Mutations in a minibinder against a bacterial MoaD/ThiS family protein

Target, a MoaD/ThiS family protein or one domain of it: MISDHSPLGFLQTLRGKIAMKIEIEFIGFPVIYDLFPEGRHPYSFPGNSIPQLVEDLIVRYGQRLEEALRETGTKRMDPTILVRINGKFISKEEIAGWELGEGDQLTFLKLLAGG

Starting binder, 94 residues: SKERRMARVILRRAKRALEKIKKNKNMTEEELEFNIKTFRKLYEIMKEMEEEEKASEDGGSEESKIILALYAEILKALERLFRLLRRQRREARQ

Modelled complex:
Amino acid sequence: MISDHSPLGFLQTLRGKIAMKIEIEFIGFPVIYDLFPEGRHPYSFPGNSIPQLVEDLIVRYGQRLEEALRETGTKRMDPTILVRINGKFISKEEIAGWELGEGDQLTFLKLLAGG
Amino acid sequence: SKERRMARVILRRAKRALEKIKKNKNMTEEELEFNIKTFRKLYEIMKEMEEEEKASEDGGSEESKIILALYAEILKALERLFRLLRRQRREARQ
């Protein structure tokens, strides 16, 4: 199947099928603690964006993840959630367009009781 | 700056969180323990943010210092409440 060893062209052809491998963490989400206990968790999903990650989480884990991460009645992320990537907070405006990379550390934070 | 705007959002949210915690008279011991663990992680994150600001040419900000002090105060209050609840449960078993 792959006789000419053109790895860049091969990866570009399969880009939508290559799993992105990152680490995720949830801070302040008691409802999903049994699914994602304290600490970083390796996670693989098809895609490279935060919305694609959120969609994959919801598809895989169901309504509890949807209720944890999405604004009620919409497909938007809950606006009270902060996102931190590799030690830096990113703004709500940056979330939809952010391109994740292999090995990124992404944290979803919900500030307690203020959220 | 972008960092200052984020610090102000975090500060406002932290103040609201503290007020809601103080008013929540139905918090279980398990919920309180979870909140303490969560606020410890948040404190570590805010401390990292403050250290990064100090390393910049602009130096640290008063807002970052205020956020750290507020989170330390929240942790102290939560830990005190947790110790009080555990003492009440031990005394009730006697």

The site on the target is a hydrophobic surface formed by the strand residues Ile27, Leu82 and Leu109 and by loop residues including Phe29, Pro30, Phe89, Leu111 and Leu112, with charged side chains such as Arg84 and Glu94 nearby. The binder meets it with helices 1 and 2. Nothing here has been measured; every structure and outcome is a computed prediction.

Each design is made from the template, meaning the best design so far, and compared with it. The first template is the starting binder.

1. Consider I45V, in binder helix 2. Does it raise, lower, or preserve binding to the target? Prediction: Lowers it. Valine touches the target's Arg84 and Phe89 just as Ile45 does, but it is one carbon smaller and probably fills that space less well. Binder Phe34 also loses contact with target Phe29. The template keeps Ile45.

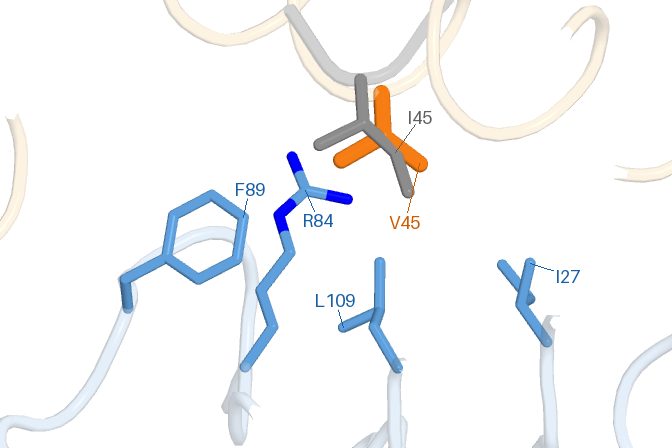
I45V beside target Ile27, Arg84, Phe89 and Leu109, with the old side chain in gray, the new one in orange and target residues in blue. In every panel, a dashed line is a polar contact in that particular model; the text counts only contacts that most of the models share.

2. If R13M is made in helix 1, would you call the result a stronger or weaker binder? Prediction: Much stronger. Arg13 lies against target Thr80 and Leu111, whereas methionine lies against Thr80 and Leu82. An uncharged, flexible chain plausibly suits this leucine-rich patch better than a charge that prefers water. Elsewhere, binder Glu52 gains a salt bridge with target Lys88 and binder Thr38 reaches target Gly28. Binder Phe39 shifts from target Leu112 to Leu111, and binder Phe34 leaves target Tyr33. This design becomes the template.

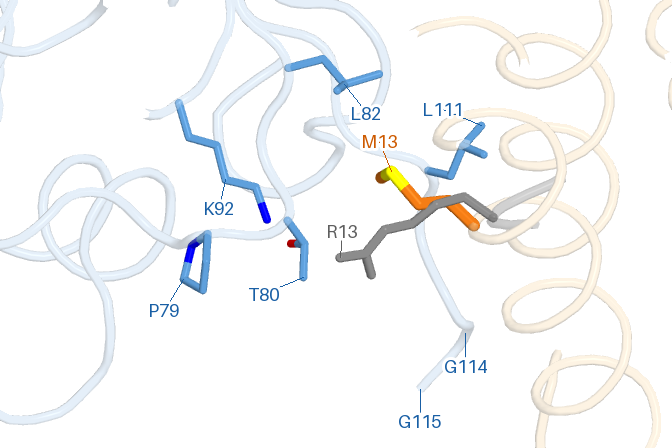
R13M among target residues including Thr80, Leu82 and Leu111.

3. How should E48G, in helix 2, be ranked against the template in binding the target? Prediction: Level with it. Glu48 forms a salt bridge with target Arg84, while glycine makes no lasting contact. The bridge from binder Glu52 to target Lys88 also goes. Both pairs seem to add little, perhaps because water competes well for their charges. The mutation is not carried forward.

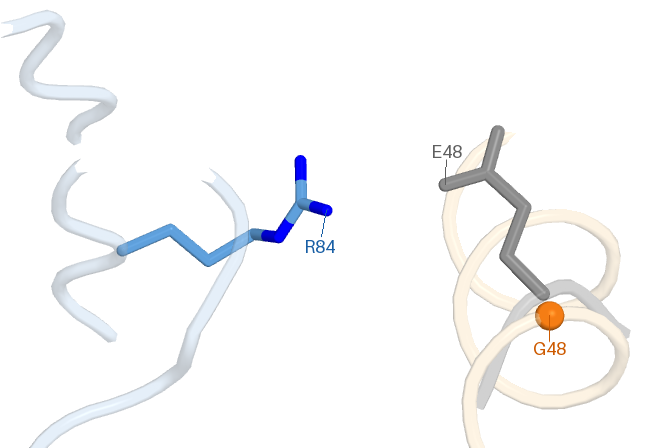
E48G shown with target Arg84.

4. M46Q, in helix 2: keep or toss, as far as binding goes? Prediction: Either; binding is about the same. Met46 has no stable contact with the target in this template, and neither does glutamine, which may explain why a polar group is tolerated. Other contacts are traded: binder Met6, Phe34 and Phe39 each gain one, while binder Ile45 leaves target Phe89 and the salt bridges to target Arg84 and Lys88 open. Met46 stays.

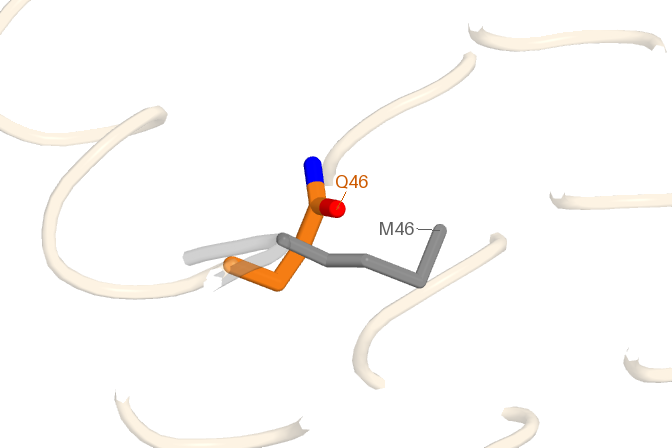
M46Q, with no target residue near enough to be drawn.

5. Does I10F+A17I, both in helix 1, bind the target more tightly than the template does? Prediction: No, far less tightly. Phe10 meets target Leu82 and Phe89 as Ile10 does, and Ile17 loses the faint contact of Ala17 with target Leu111 and Leu112. Binder Met13 moves from target Leu82 to Leu111, and helix 2 loses contacts with target Gly28 and Phe29. The added bulk may disturb how the helices sit, but neither mutation can be blamed alone. Both are dropped.

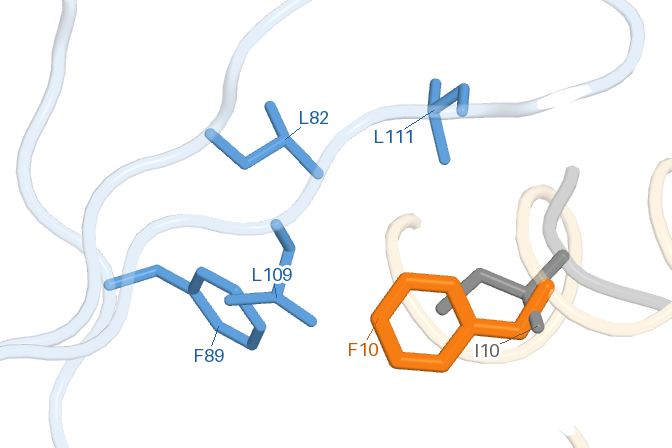
I10F with target Leu82, Phe89, Leu109 and Leu111, the old binder superimposed on the new pose.

6. Consider K20W, in helix 1. Does it raise, lower, or preserve binding? Prediction: Lowers it. Lys20 makes no consistent contact, while tryptophan rests on the target's Leu112, Ala113 and Gly114. However, binder Lys41 loses its salt bridge with target Glu38, and binder Thr38 leaves target Gly28. Contact with the target's glycine-rich, probably mobile tail may be too poor a return for those losses. The template keeps Lys20.

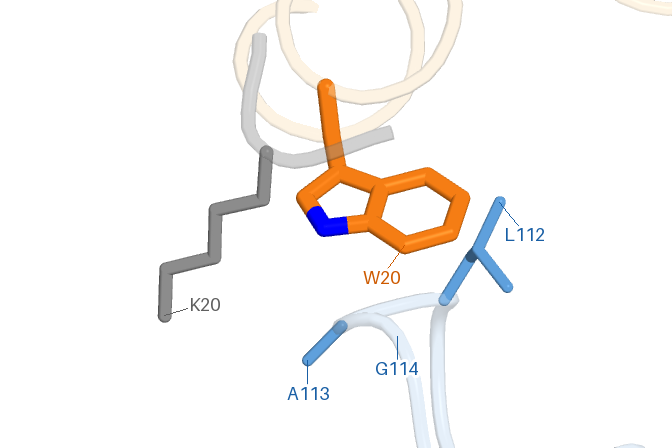
K20W beside target Leu112, Ala113 and Gly114.

7. With N35F+L42I in helix 2, would you call the result a stronger or weaker binder? Prediction: Neither; it is comparable to the template. Ile42 retains the contacts of Leu42 with target Leu109 and Leu111, as suits a hydrophobic residue of the same size. Asn35 sits against target Leu112, whereas Phe35 only grazes Leu112 and Gly114, so the ring seems to find little to hold. Neither mutation is adopted.

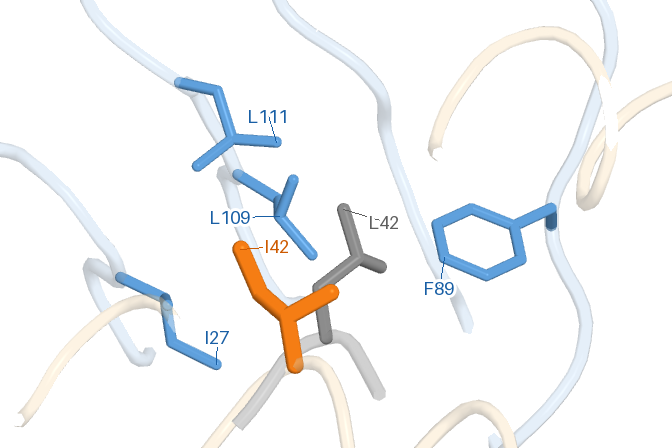
L42I with target Ile27, Phe89, Leu109 and Leu111.

8. How should M6Q, in helix 1, be ranked against the template in binding? Prediction: Far below it. Glutamine keeps the contact of Met6 with target Phe89 and adds a hydrogen bond to the backbone of target Ile90. That bond probably fails to repay the cost of drawing an amide out of water and placing it where methionine meets an aromatic ring. Met6 stays.

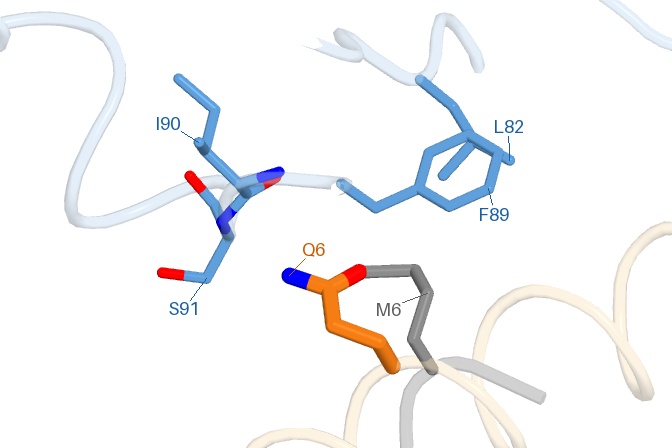
M6Q near target Leu82, Phe89, Ile90 and Ser91.

9. Y71F, in helix 3: keep or toss? Prediction: Toss; binding worsens. Tyr71 only brushes target Leu111, and phenylalanine, which lacks the hydroxyl, has no lasting contact. Binder Phe34 gains target Tyr33. These small changes do not explain the result. The template keeps Tyr71.

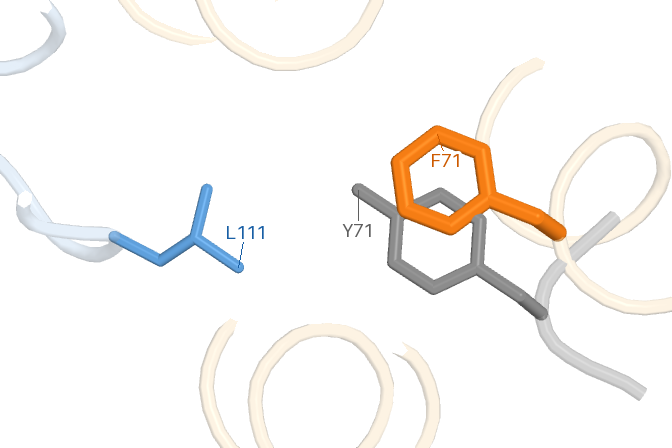
Y71F shown with target Leu111.

10. Does the M6L design bind the target more tightly than the template does? Prediction: No, less tightly. At this helix 1 position both methionine and leucine lie against target Phe89, and no other contact changes. Hydrophobicity alone therefore seems insufficient, and the longer, unbranched methionine may fit the ring better. The mutation is dropped.

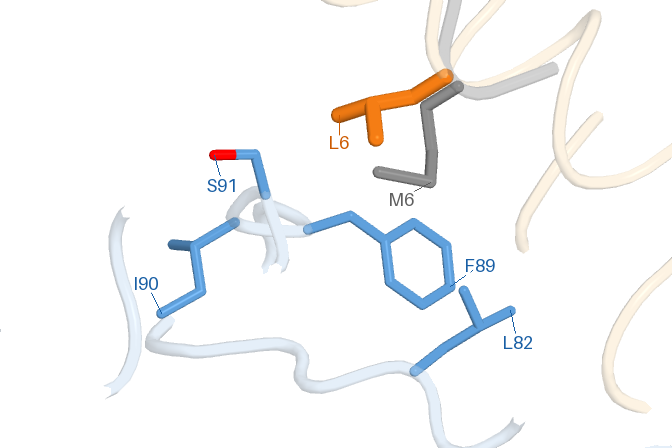
M6L near target Leu82, Phe89, Ile90 and Ser91.

11. Consider M27Y, in the loop between helices 1 and 2. Does it raise, lower, or preserve binding? Prediction: Lowers it sharply. Met27 has no regular partner on the target, and tyrosine only skims target Ala113 and Gly114. Binder Lys37 gains a salt bridge with target Glu38, while binder Glu52 loses its bridge with target Lys88. The contacts leave so large a drop unexplained. Met27 stays.

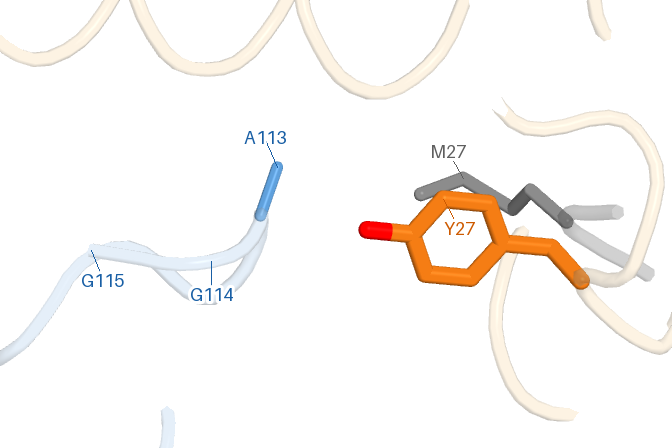
M27Y beside target Ala113, Gly114 and Gly115.

12. If L42W is made in helix 2, is the result a stronger or weaker binder? Prediction: Neither; it is about the same. Leu42 touches target Leu109 and Leu111. Tryptophan keeps both, adds target Leu82, Phe89 and Lys110, and hydrogen-bonds to the Lys110 backbone. Meanwhile binder Ile10 loses target Leu82, and binder Lys2 loses its salt bridge with target Glu94. The large ring seems to fit at the expense of other contacts. The template is unchanged.

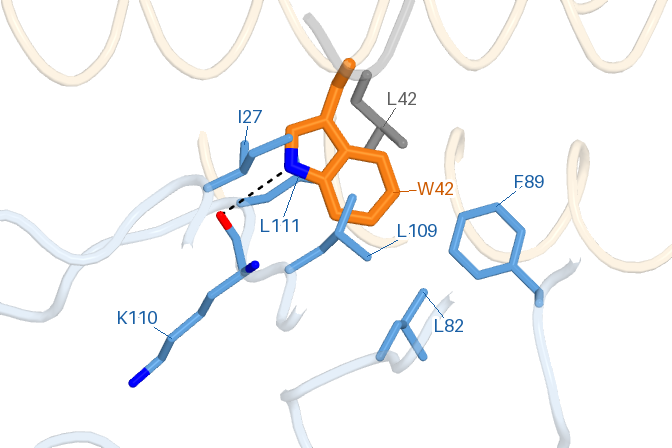
L42W among target Ile27, Leu82, Phe89, Leu109, Lys110 and Leu111.

13. Where should M6I+F34N, in helices 1 and 2, be ranked against the template in binding? Prediction: Below it. Like Met6, Ile6 touches target Phe89. Phe34 covers target Gly28, Phe29 and Pro30, but the small, polar Asn34 scarcely reaches Pro30. Uncovering that loop is a plausible cost, although the other replacements of Met6 also fare worse, so either mutation or both may be responsible. Neither is kept.

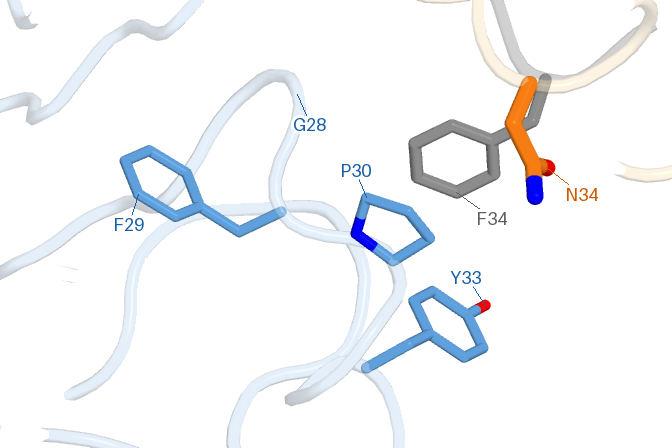
F34N with target Gly28, Phe29, Pro30 and Tyr33.

14. N35L+E48D, both in helix 2: keep or toss? Prediction: Either; binding is essentially unaffected. Leu35 gives up the contact of Asn35 with target Leu112, and the shorter Asp48 no longer pairs with target Arg84. Among other shifts, binder Arg16 picks up target Leu112, which may compensate. As with E48G, the bridge to Arg84 looks dispensable. The template stays as it is.

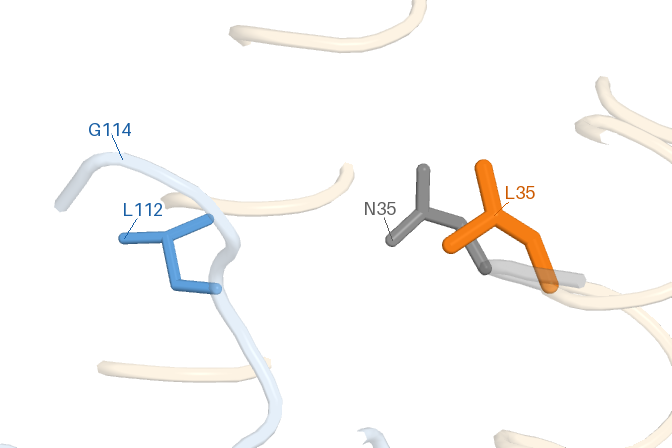
N35L beside target Leu112 and Gly114.

15. Does K23A, in helix 1, bind the target more tightly than the template does? Prediction: No, about as tightly. Neither lysine nor alanine holds a contact with the target, and the rest of the interface is unchanged. Both residues suit a helix, so the swap probably disturbs little. The template is not replaced.

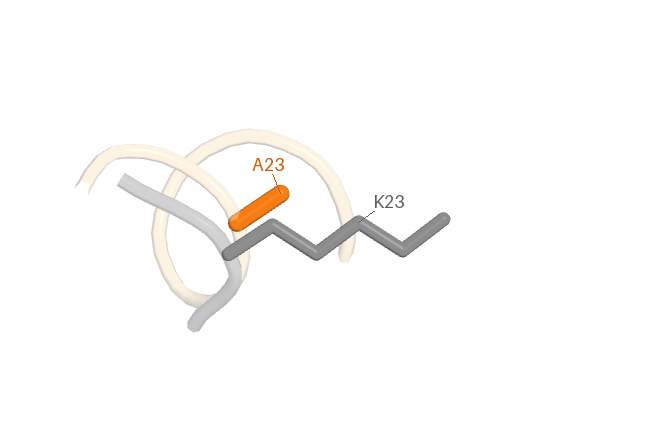
K23A, with no target residue close enough to appear.

16. Consider I45Y+E48F, both in helix 2. Does the pair raise, lower, or preserve binding? Prediction: Lowers it. Tyr45 keeps the contacts of Ile45 with target Arg84 and Phe89, adds target Ile27 and Leu109, and hydrogen-bonds to target Glu25. Phe48 finds no stable partner, and the salt bridges to target Arg84, Glu38 and Lys88 all disappear. Since position 48 tolerates other changes, crowding by tyrosine is a reasonable suspect, though neither mutation is tested alone. Both are dropped.

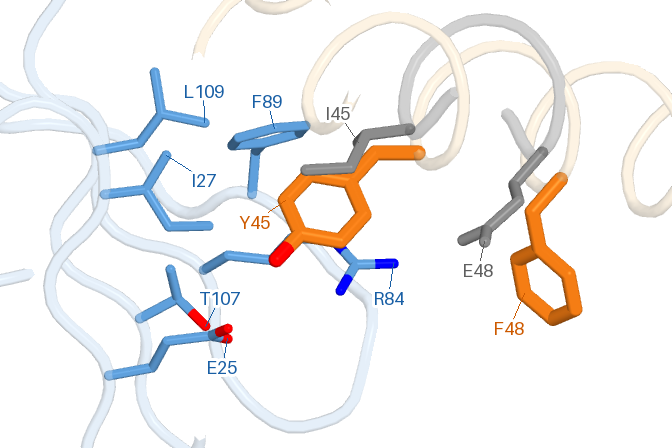
I45Y+E48F among target residues including Glu25, Ile27, Arg84, Phe89 and Leu109.

17. If K23A+L42F is made, in helices 1 and 2, would you call the result a stronger or weaker binder? Prediction: Stronger. Phe42 keeps the contacts of Leu42 with target Leu109 and Leu111 and adds target Ile27 and Lys110. Binder Met6 also reaches target Leu82, and binder Phe34 reaches target Tyr33. Position 23 still makes no lasting contact, and K23A alone is neutral, so L42F probably supplies the gain. Phenylalanine seems to fill more space than leucine or isoleucine without taking target Leu82 from binder Ile10, as tryptophan does. This design becomes the template.

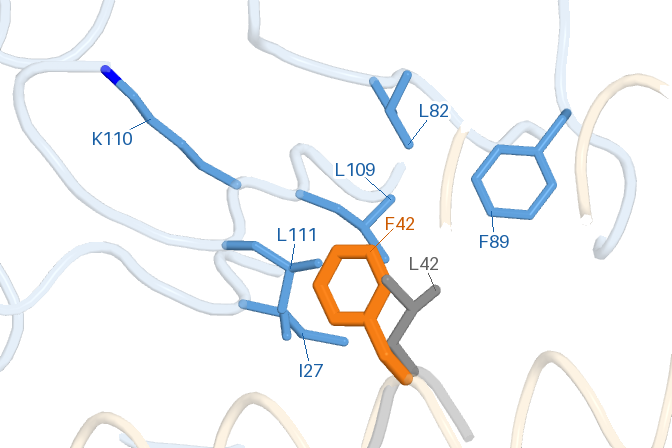
L42F among target Ile27, Leu82, Phe89, Leu109, Lys110 and Leu111.

The best design overall is R13M+K23A+L42F. It is predicted to bind far better than the starting binder, and its interface is modelled with confidence.

Final binder: SKERRMARVILRMAKRALEKIKANKNMTEEELEFNIKTFRKFYEIMKEMEEEEKASEDGGSEESKIILALYAEILKALERLFRLLRRQRREARQ

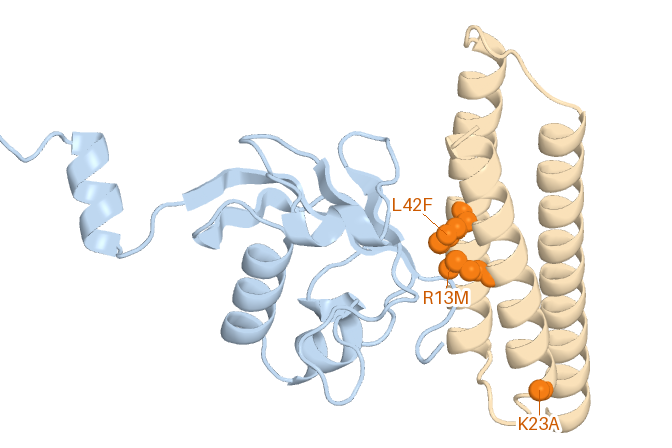
The final complex, with the target in pale blue, the binder in pale orange and the side chains that differ from the start as orange spheres.

For this target, the predictions favor well-fitted hydrophobic side chains along two binder helices. On helix 1, Met6, Ile10 and Met13 together cover target Leu82 and Phe89. Methionine is much preferred to arginine at position 13, and it outperforms both leucine and glutamine at position 6. On helix 2, the favored residues are phenylalanine at 42, against target Ile27 and Leu109 through Leu111, and isoleucine at 45, against target Arg84 and Phe89. Binder Phe34 covers the target loop from Gly28 to Pro30, and binder Met49 adds to the packing around target Phe89. Salt bridges to target Glu38, Arg84, Lys88 and Glu94 accompany this core, though those to Arg84 and Lys88 can go at little predicted cost.

The predictions argue against polar or charged side chains at binder positions 6 and 13, shrinking Ile45, and reaching for the target's tail with large aromatics at 20 or 27. They also favor retaining Tyr71. Added bulk at 10 and 17, aromatics at 45 and 48, and asparagine at 34 deserve caution, although each appears only in a paired mutation. Extra contacts or a new hydrogen bond do not by themselves improve predicted binding.